# Side chains at the interface: a minibinder for an Rrf2 family regulator

The starting design is a helical minibinder of 74 residues that lays its third and fourth helices against a bacterial Rrf2 family transcriptional regulator. Every structure and outcome here is computed; none comes from a binding measurement.

Target: MILSRASEYAIRAMVYMAGREENGPVQLKEIAESENIPFHFLAKTMQVLTRIRLVKSFRGPHGGFMLMKPAREIYLYEIVNAFDAINQWDTTCVLGINPCSDDVICPLHDDWKPIREGIYELFKTRNLEGLVGRLEEKRQKLRELGLTG

Starting design: SAREEMRKELEKIYAKRSKKLSPEEREIARELMKAAEENDENEMFNAMLEADSPELQEAIDALMDVYEKYKDEL

A model of the two together, with the target as the first chain:
Amino acid sequence: MILSRASEYAIRAMVYMAGREENGPVQLKEIAESENIPFHFLAKTMQVLTRIRLVKSFRGPHGGFMLMKPAREIYLYEIVNAFDAINQWDTTCVLGINPCSDDVICPLHDDWKPIREGIYELFKTRNLEGLVGRLEEKRQKLRELGLTG
Amino acid sequence: SAREEMRKELEKIYAKRSKKLSPEEREIARELMKAAEENDENEMFNAMLEADSPELQEAIDALMDVYEKYKDEL
């Protein structure tokens, strides 16, 4: 996987909440069951998201989780960077012989640089609102093909 | 019952790990155990948010692993 499991689950959890923004707080159990995420893993993922103020939690019998700001204002970069520290790729060596920079390059540095920048561009320009409809379209197509994923 | 068996395992974990916890940390672990017995995952999460030390985090991880083992039977 290009993304860590934590980033994958965080994105899926937050997209789930984004699709239900007007329904009020979403319970942790609902997210875990709907996205097929192990409870303990989801709880630790949500802990990070709450501490960096991308989600907020509400106590009580009608409590749960909501996005801290509108889905259209939350970009994939914010989520992925929280779990994978991708902002550090500028100095991280693809071959693991750190550091890499324009002054201290590995054999893959010049090839990696434009790929890294393309990944940054993707994550910095895609927000949660834009993913909600596309993810639902994918799930509908999987159901039509008899694939449940 | 699955709930009583879970409670016994939670107490065993707590007895083993609470020795390294402050009184305040012990209270947080007990809040998590109570929420687990009540099958209240949101309250378990709220207790987990208070885990600031490595020792408390390890205790909570162990308690949550027990809960997850039993949760589908509660």

Binder helix 3 sets F45 among target L28, A43, M46, Q47 and F65, with acidic residues reaching target K29 and R59. Helix 4 covers target P38, F39 and H40. All mutations are in the binder, and each variant is compared with the working design, the best so far.

## F45W + E50K + E68D

Problem: On helix 3, F45 fills its pocket and E50 pairs with target R59; on helix 4, E68 hydrogen-bonds to the backbone of target F39 and H40. What does changing all three do?

Solution: The variant underperforms in silico, with no reliable placement. Crowding or repulsion from R59 could contribute.

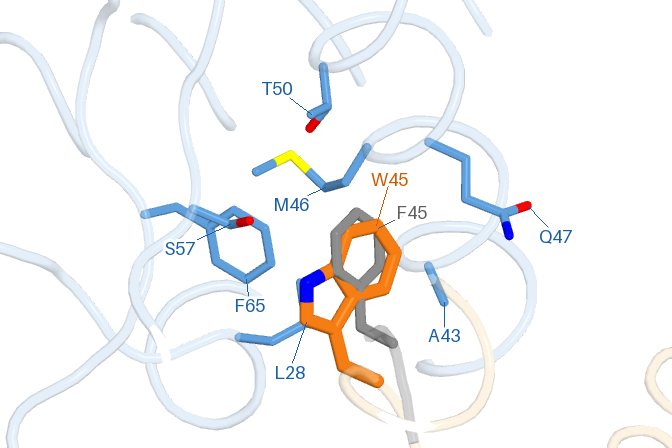
F45W near target L28, M46 and F65, with the old side chain gray, the new one orange and target residues blue. These views use one predicted model apiece and draw its polar contacts as dashes; the text goes by what most predictions agree on, which may be fewer bonds.

## E43D + D61N + D65K

Problem: E43 pairs with target R59. On helix 4, D61 and D65 hydrogen-bond to target H40, and D61 also pairs with target K44. Can these acids change?

Solution: The mutations are predicted to impair binding, and the pose is uncertain. Losing negative charge near K44 may matter.

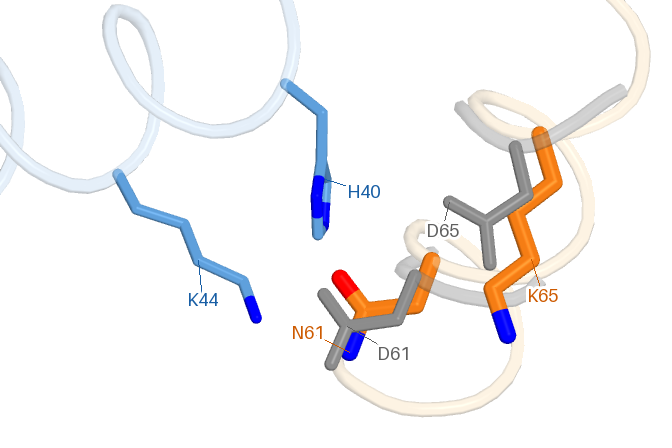
D61N and D65K beside target H40 and K44.

## E41N + M64S + Y67F

Problem: E41, on helix 3, pairs with target K29 and touches target F39, which helix 4's M64 and Y67 also cover. How does this trio fare?

Solution: It is computed to be unfavorable, without a dependable pose. Losing E41's salt bridge is one possible cause.

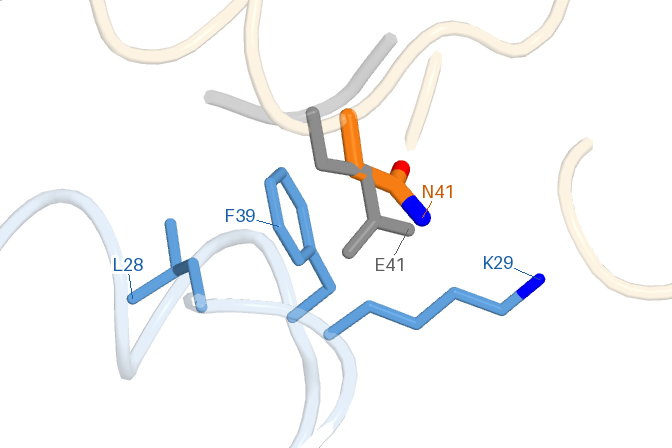
E41N near target L28, K29 and F39.

## E41K + A51V

Problem: E41 pairs with target K29, while the backbone of loop residue A51 hydrogen-bonds to target R51. What follows from charge reversal plus branching?

Solution: The pair is predicted to destabilize the complex greatly. No clear pose emerges; lysine may repel K29.

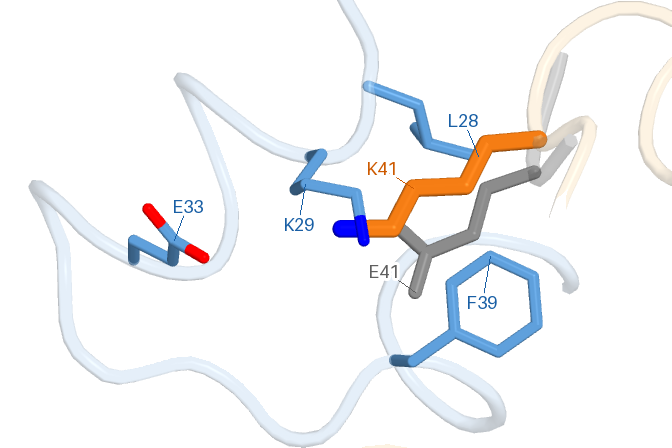
E41K, overlaid on the earlier design's pose, near target L28, K29, E33 and F39.

## M48T + D61L

Problem: M48, on helix 3, rests against target A43, K44 and Q47; D61 engages target H40 and K44. Do threonine and leucine suit these sites?

Solution: The variant underperforms in silico and cannot be placed reliably. Threonine may lack reach, and leucine cannot form a salt bridge.

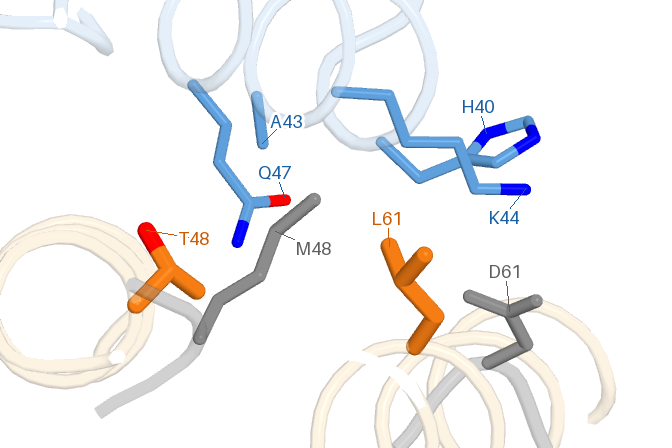
D61L and M48T near target H40, A43, K44 and Q47.

## F45Y

Problem: F45 nestles among target L28, A43, M46, Q47 and F65. What does one added hydroxyl do?

Solution: It is predicted to impair binding, leaving the pose unresolved. This largely nonpolar pocket probably offers neither room nor a partner for it.

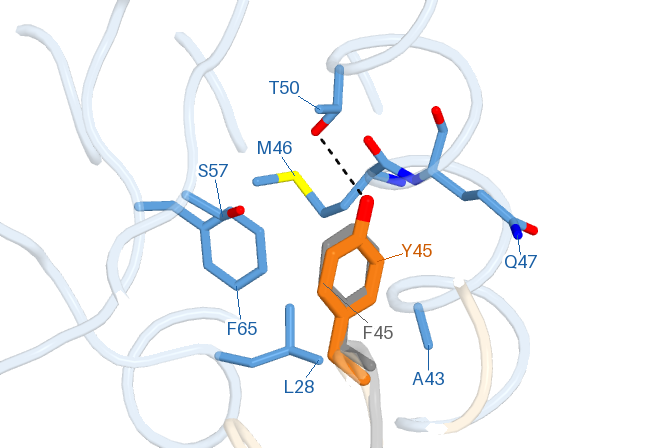
F45Y near target L28, A43, M46 and F65.

## F45W + Y67Q

Problem: F45 occupies that pocket and Y67 leans on target F39. What if one ring grows and the other disappears?

Solution: The combination is computed to be unfavorable, with uncertain placement. Together with F45Y, this suggests a snug pocket, though Y67Q may share the cost.

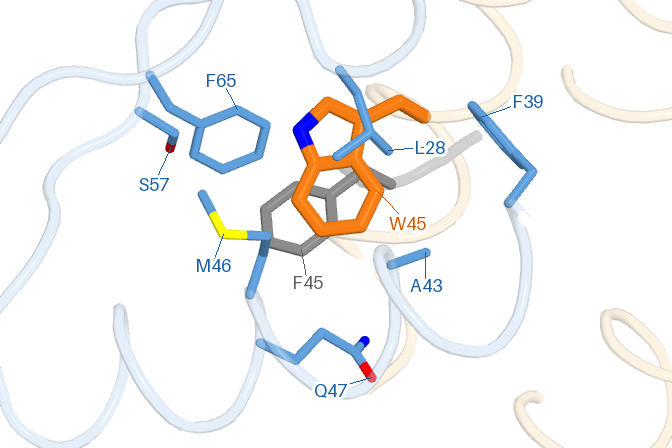
F45W near target L28, F39, M46 and F65.

## N39E + M64A + E68D

Problem: Loop residue N39 grazes target K29, M64 covers target F39 and H40, and E68 bonds to their backbone. What about one new charge and two shorter side chains?

Solution: The variant is predicted to stabilize the complex greatly and becomes the working design. E39 forms a salt bridge with K29, while A64 and D68 retain their predecessors' contacts. Binder E41, N42 and M48 gain contacts with target L28, Q27 and F39, respectively; bridges to target R59 and a contact with target T50 lapse. Shorter side chains may allow closer seating, but no mutation can be credited alone.

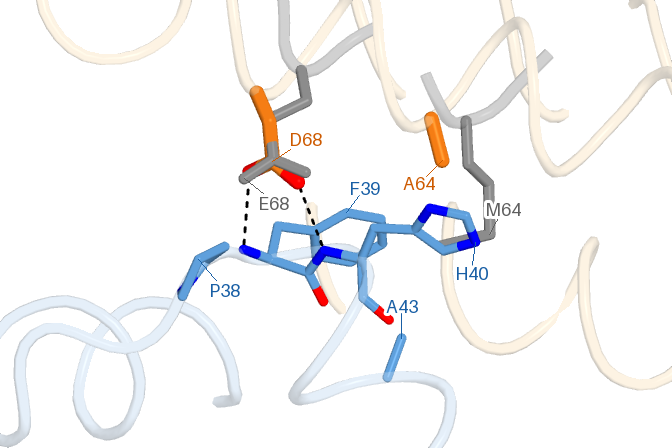
E68D and M64A beside target P38, F39, H40 and A43.

## A36M + D65E + Y67W

Problem: A36, on helix 2, has no lasting target contact; D65 bonds to target H40 and Y67 touches target F39. Is there room to enlarge all three?

Solution: The variant underperforms badly in silico, with no trustworthy pose. Extra bulk may disturb helix 4's fit.

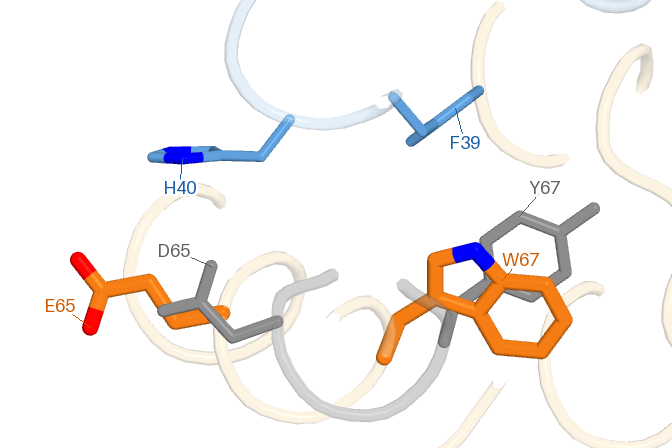
Y67W and D65E beside target F39 and H40.

## N46H + E50D

Problem: On helix 3, N46 rests against target R59, which E50 now only brushes. How do a ring and a shorter acid compare?

Solution: They are predicted to improve binding and are carried forward. H46 touches target S57 as well as R59, while D50 remains marginal. The ring's broader surface may help, though it is not tested separately.

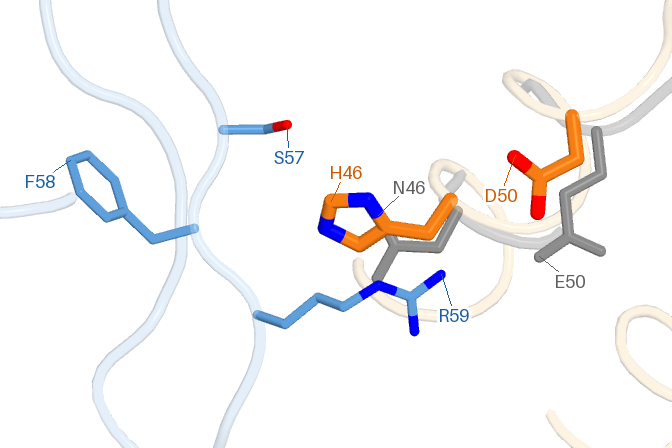
N46H and E50D near target S57, F58 and R59.

## N42H + D61I

Problem: N42, on helix 3, hydrogen-bonds to target Q27 and the L28 backbone; D61 engages target H40 and K44. Can histidine and isoleucine substitute?

Solution: The pair is computed to be highly unfavorable, and placement is unclear. Both polar anchors may be disrupted.

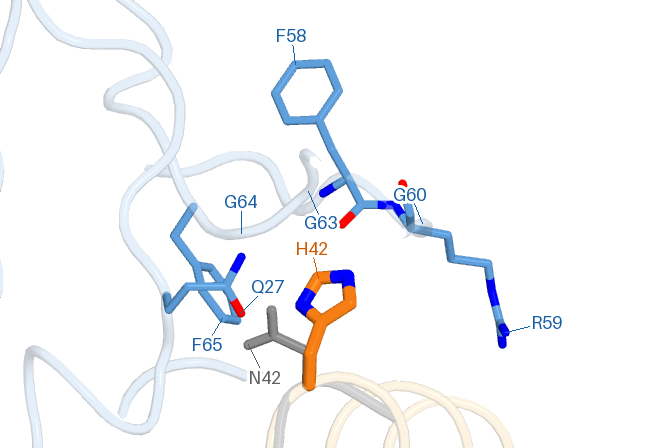
N42H, overlaid on the earlier design's pose, near target Q27, F58, R59 and F65.

## H46R

Problem: H46 lies against target S57 and R59. What does a longer, charged side chain do here?

Solution: Arginine is predicted to impair binding severely. No reliable pose remains, plausibly because it repels R59.

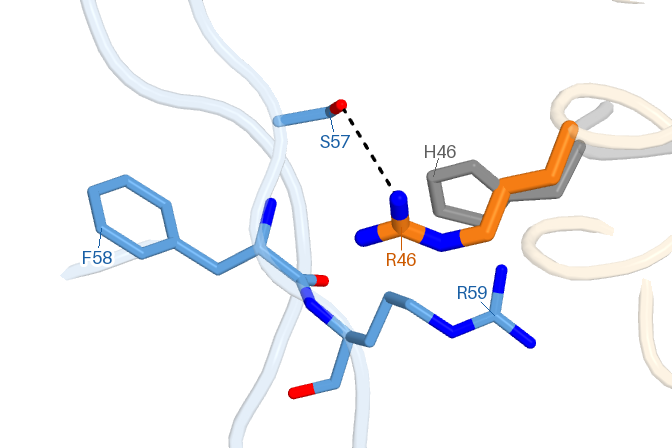
H46R near target S57, F58 and R59.

## E43S + A51E + K71F

Problem: E43 again pairs with target R59, A51 has no steady contact, and helix 4's K71 skims target A32 and F39. How does this rim respond?

Solution: The variant underperforms by a wide margin in silico, without a credible pose. The contacts do not explain so large a loss.

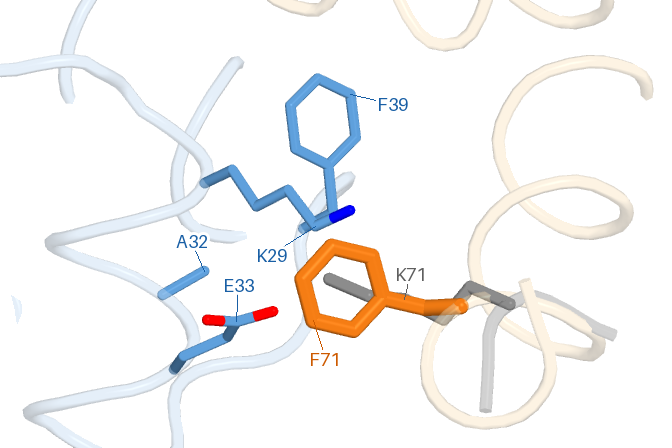
K71F near target K29, A32, E33 and F39.

## N42L + M48L

Problem: N42 bonds to target Q27 and L28; M48 meets target F39, A43, K44 and Q47. Does leucine serve at both?

Solution: The mutations are predicted to destabilize the complex sharply, leaving its geometry uncertain. Leucine cannot replace the amide's hydrogen bonds, and may fit less well than flexible methionine.

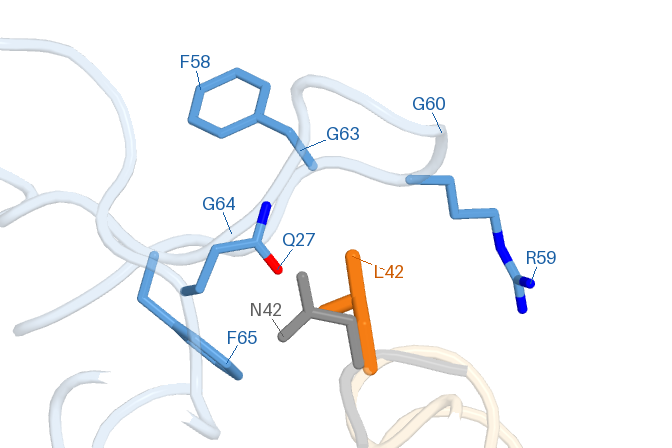
N42L near target Q27, F58, R59 and F65.

## E41D

Problem: E41 now lies along target L28, K29 and F39. Does length matter when charge is preserved?

Solution: Shortening is computed to be strongly unfavorable, with no dependable pose. Glutamate's extra methylene probably supplies packing that aspartate cannot.

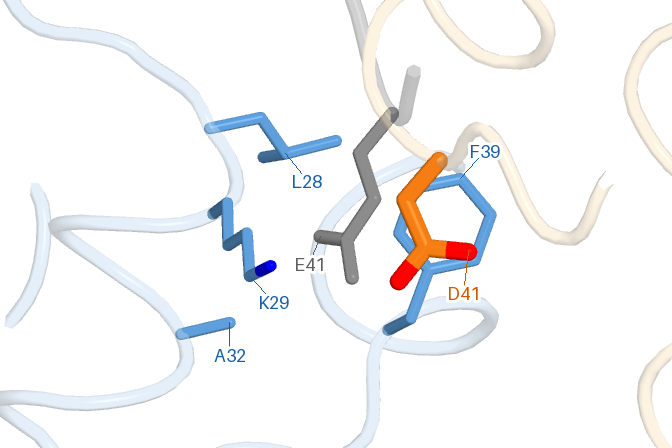
E41D near target L28, K29, A32 and F39.

## D61E

Problem: D61 hydrogen-bonds to target H40 and pairs with target K44. What does lengthening this acid do?

Solution: It is predicted to impair binding greatly. E61 keeps the salt bridge and touches H40 but loses the hydrogen bond; binder M48 leaves K44, while N42 gains packing with target Q27. Aspartate seems to have the reach to bond with both partners.

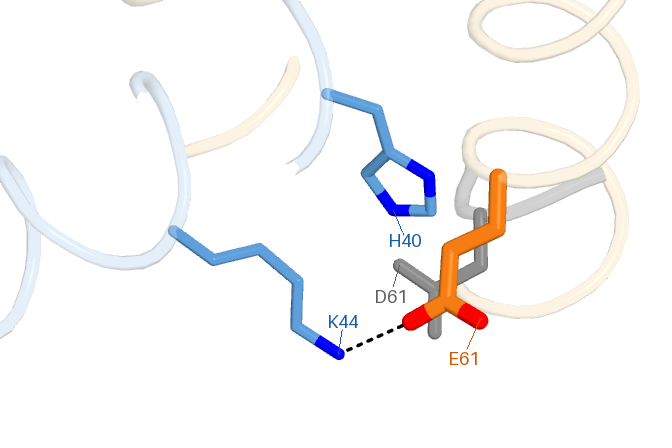
D61E beside target H40 and K44.

## L49E

Problem: L49, on helix 3, now rests against target Q47. What happens when it becomes charged?

Solution: The variant outperforms the working design in silico and replaces it. E49 hydrogen-bonds to Q47, binder D50 pairs with target R59, and N42 packs against target Q27. Glutamine's amide likely favors a polar neighbor.

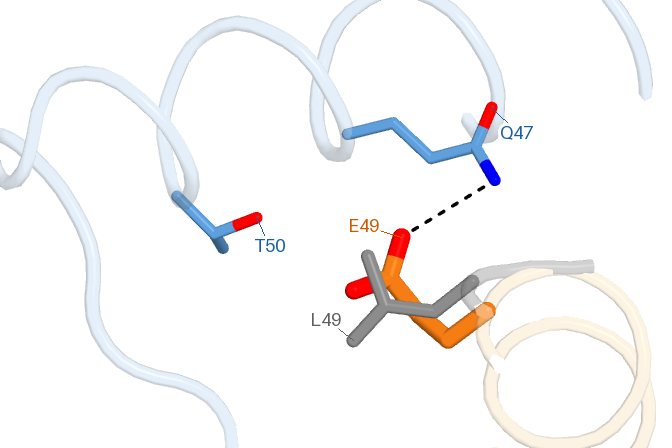
L49E near target Q47 and T50.

## E39T + E49G

Problem: E39 pairs with target K29, and E49 bonds to target Q47. How do small, neutral replacements fare?

Solution: They are predicted to destabilize the complex. T39 touches K29 without a salt bridge and G49 scarcely reaches Q47; binder M48 and D50 lose their contacts with target K44 and R59. Lost polar links and glycine's poor helix propensity may both contribute.

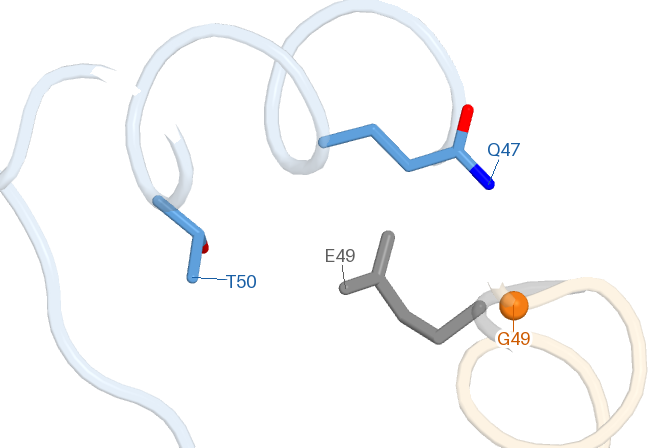
E49G near target Q47 and T50.

## N42F

Problem: N42 hydrogen-bonds to target Q27 and the L28 backbone. What does an aromatic ring do instead?

Solution: It is computed to be very unfavorable. F42 lies against target F58, R59, G63, G64 and F65, but the amide's bonds vanish, as do binder E41, E49 and D50's links to target L28, Q47 and R59. The added surface apparently cannot compensate.

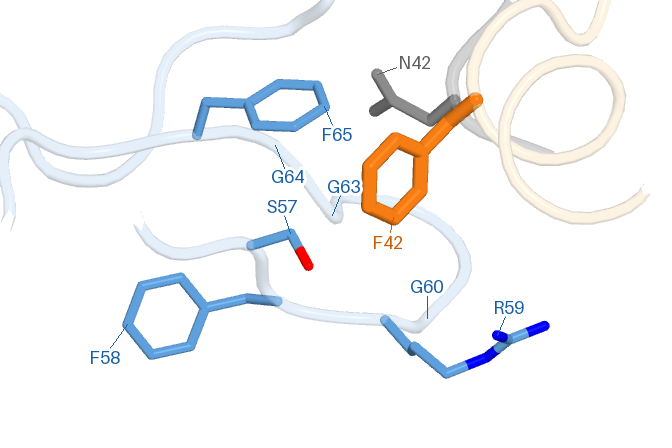
N42F near target F58, R59, G63, G64 and F65.

## What this target wants from a binder

The best design carries N39E + N46H + L49E + E50D + M64A + E68D and is predicted to bind far better than the start, with a confidently modelled interface.

Final design: SAREEMRKELEKIYAKRSKKLSPEEREIARELMKAAEEEDENEMFHAMEDADSPELQEAIDALADVYDKYKDEL

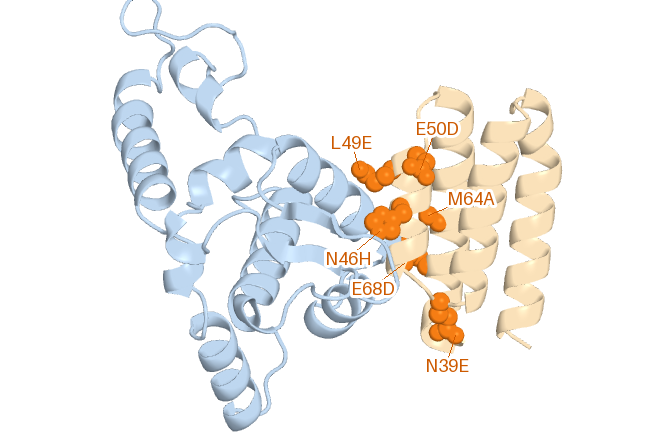
The final complex, with the target pale blue, the binder pale orange and side chains differing from the start as orange spheres.

On helix 3, the predictions favor phenylalanine at binder position 45 for the nonpolar pocket, asparagine at 42 for target Q27 and L28, and full-length glutamate at 41. Binder M44 and M48 add packing against target F39. Around this core, binder E39, E49 and D50 meet target K29, Q47 and R59, while H46 touches R59 and bonds to the target F58 backbone.

On helix 4, they favor aspartate at 61 for target H40 and K44. Binder A64, D65, Y67 and D68 complete the cover over target F39 and H40, though none is tested alone.

The predictions argue against larger rings at binder 42 or 45, positive charge facing target K29 or R59, and changing the length of the acids at binder 41 or 61.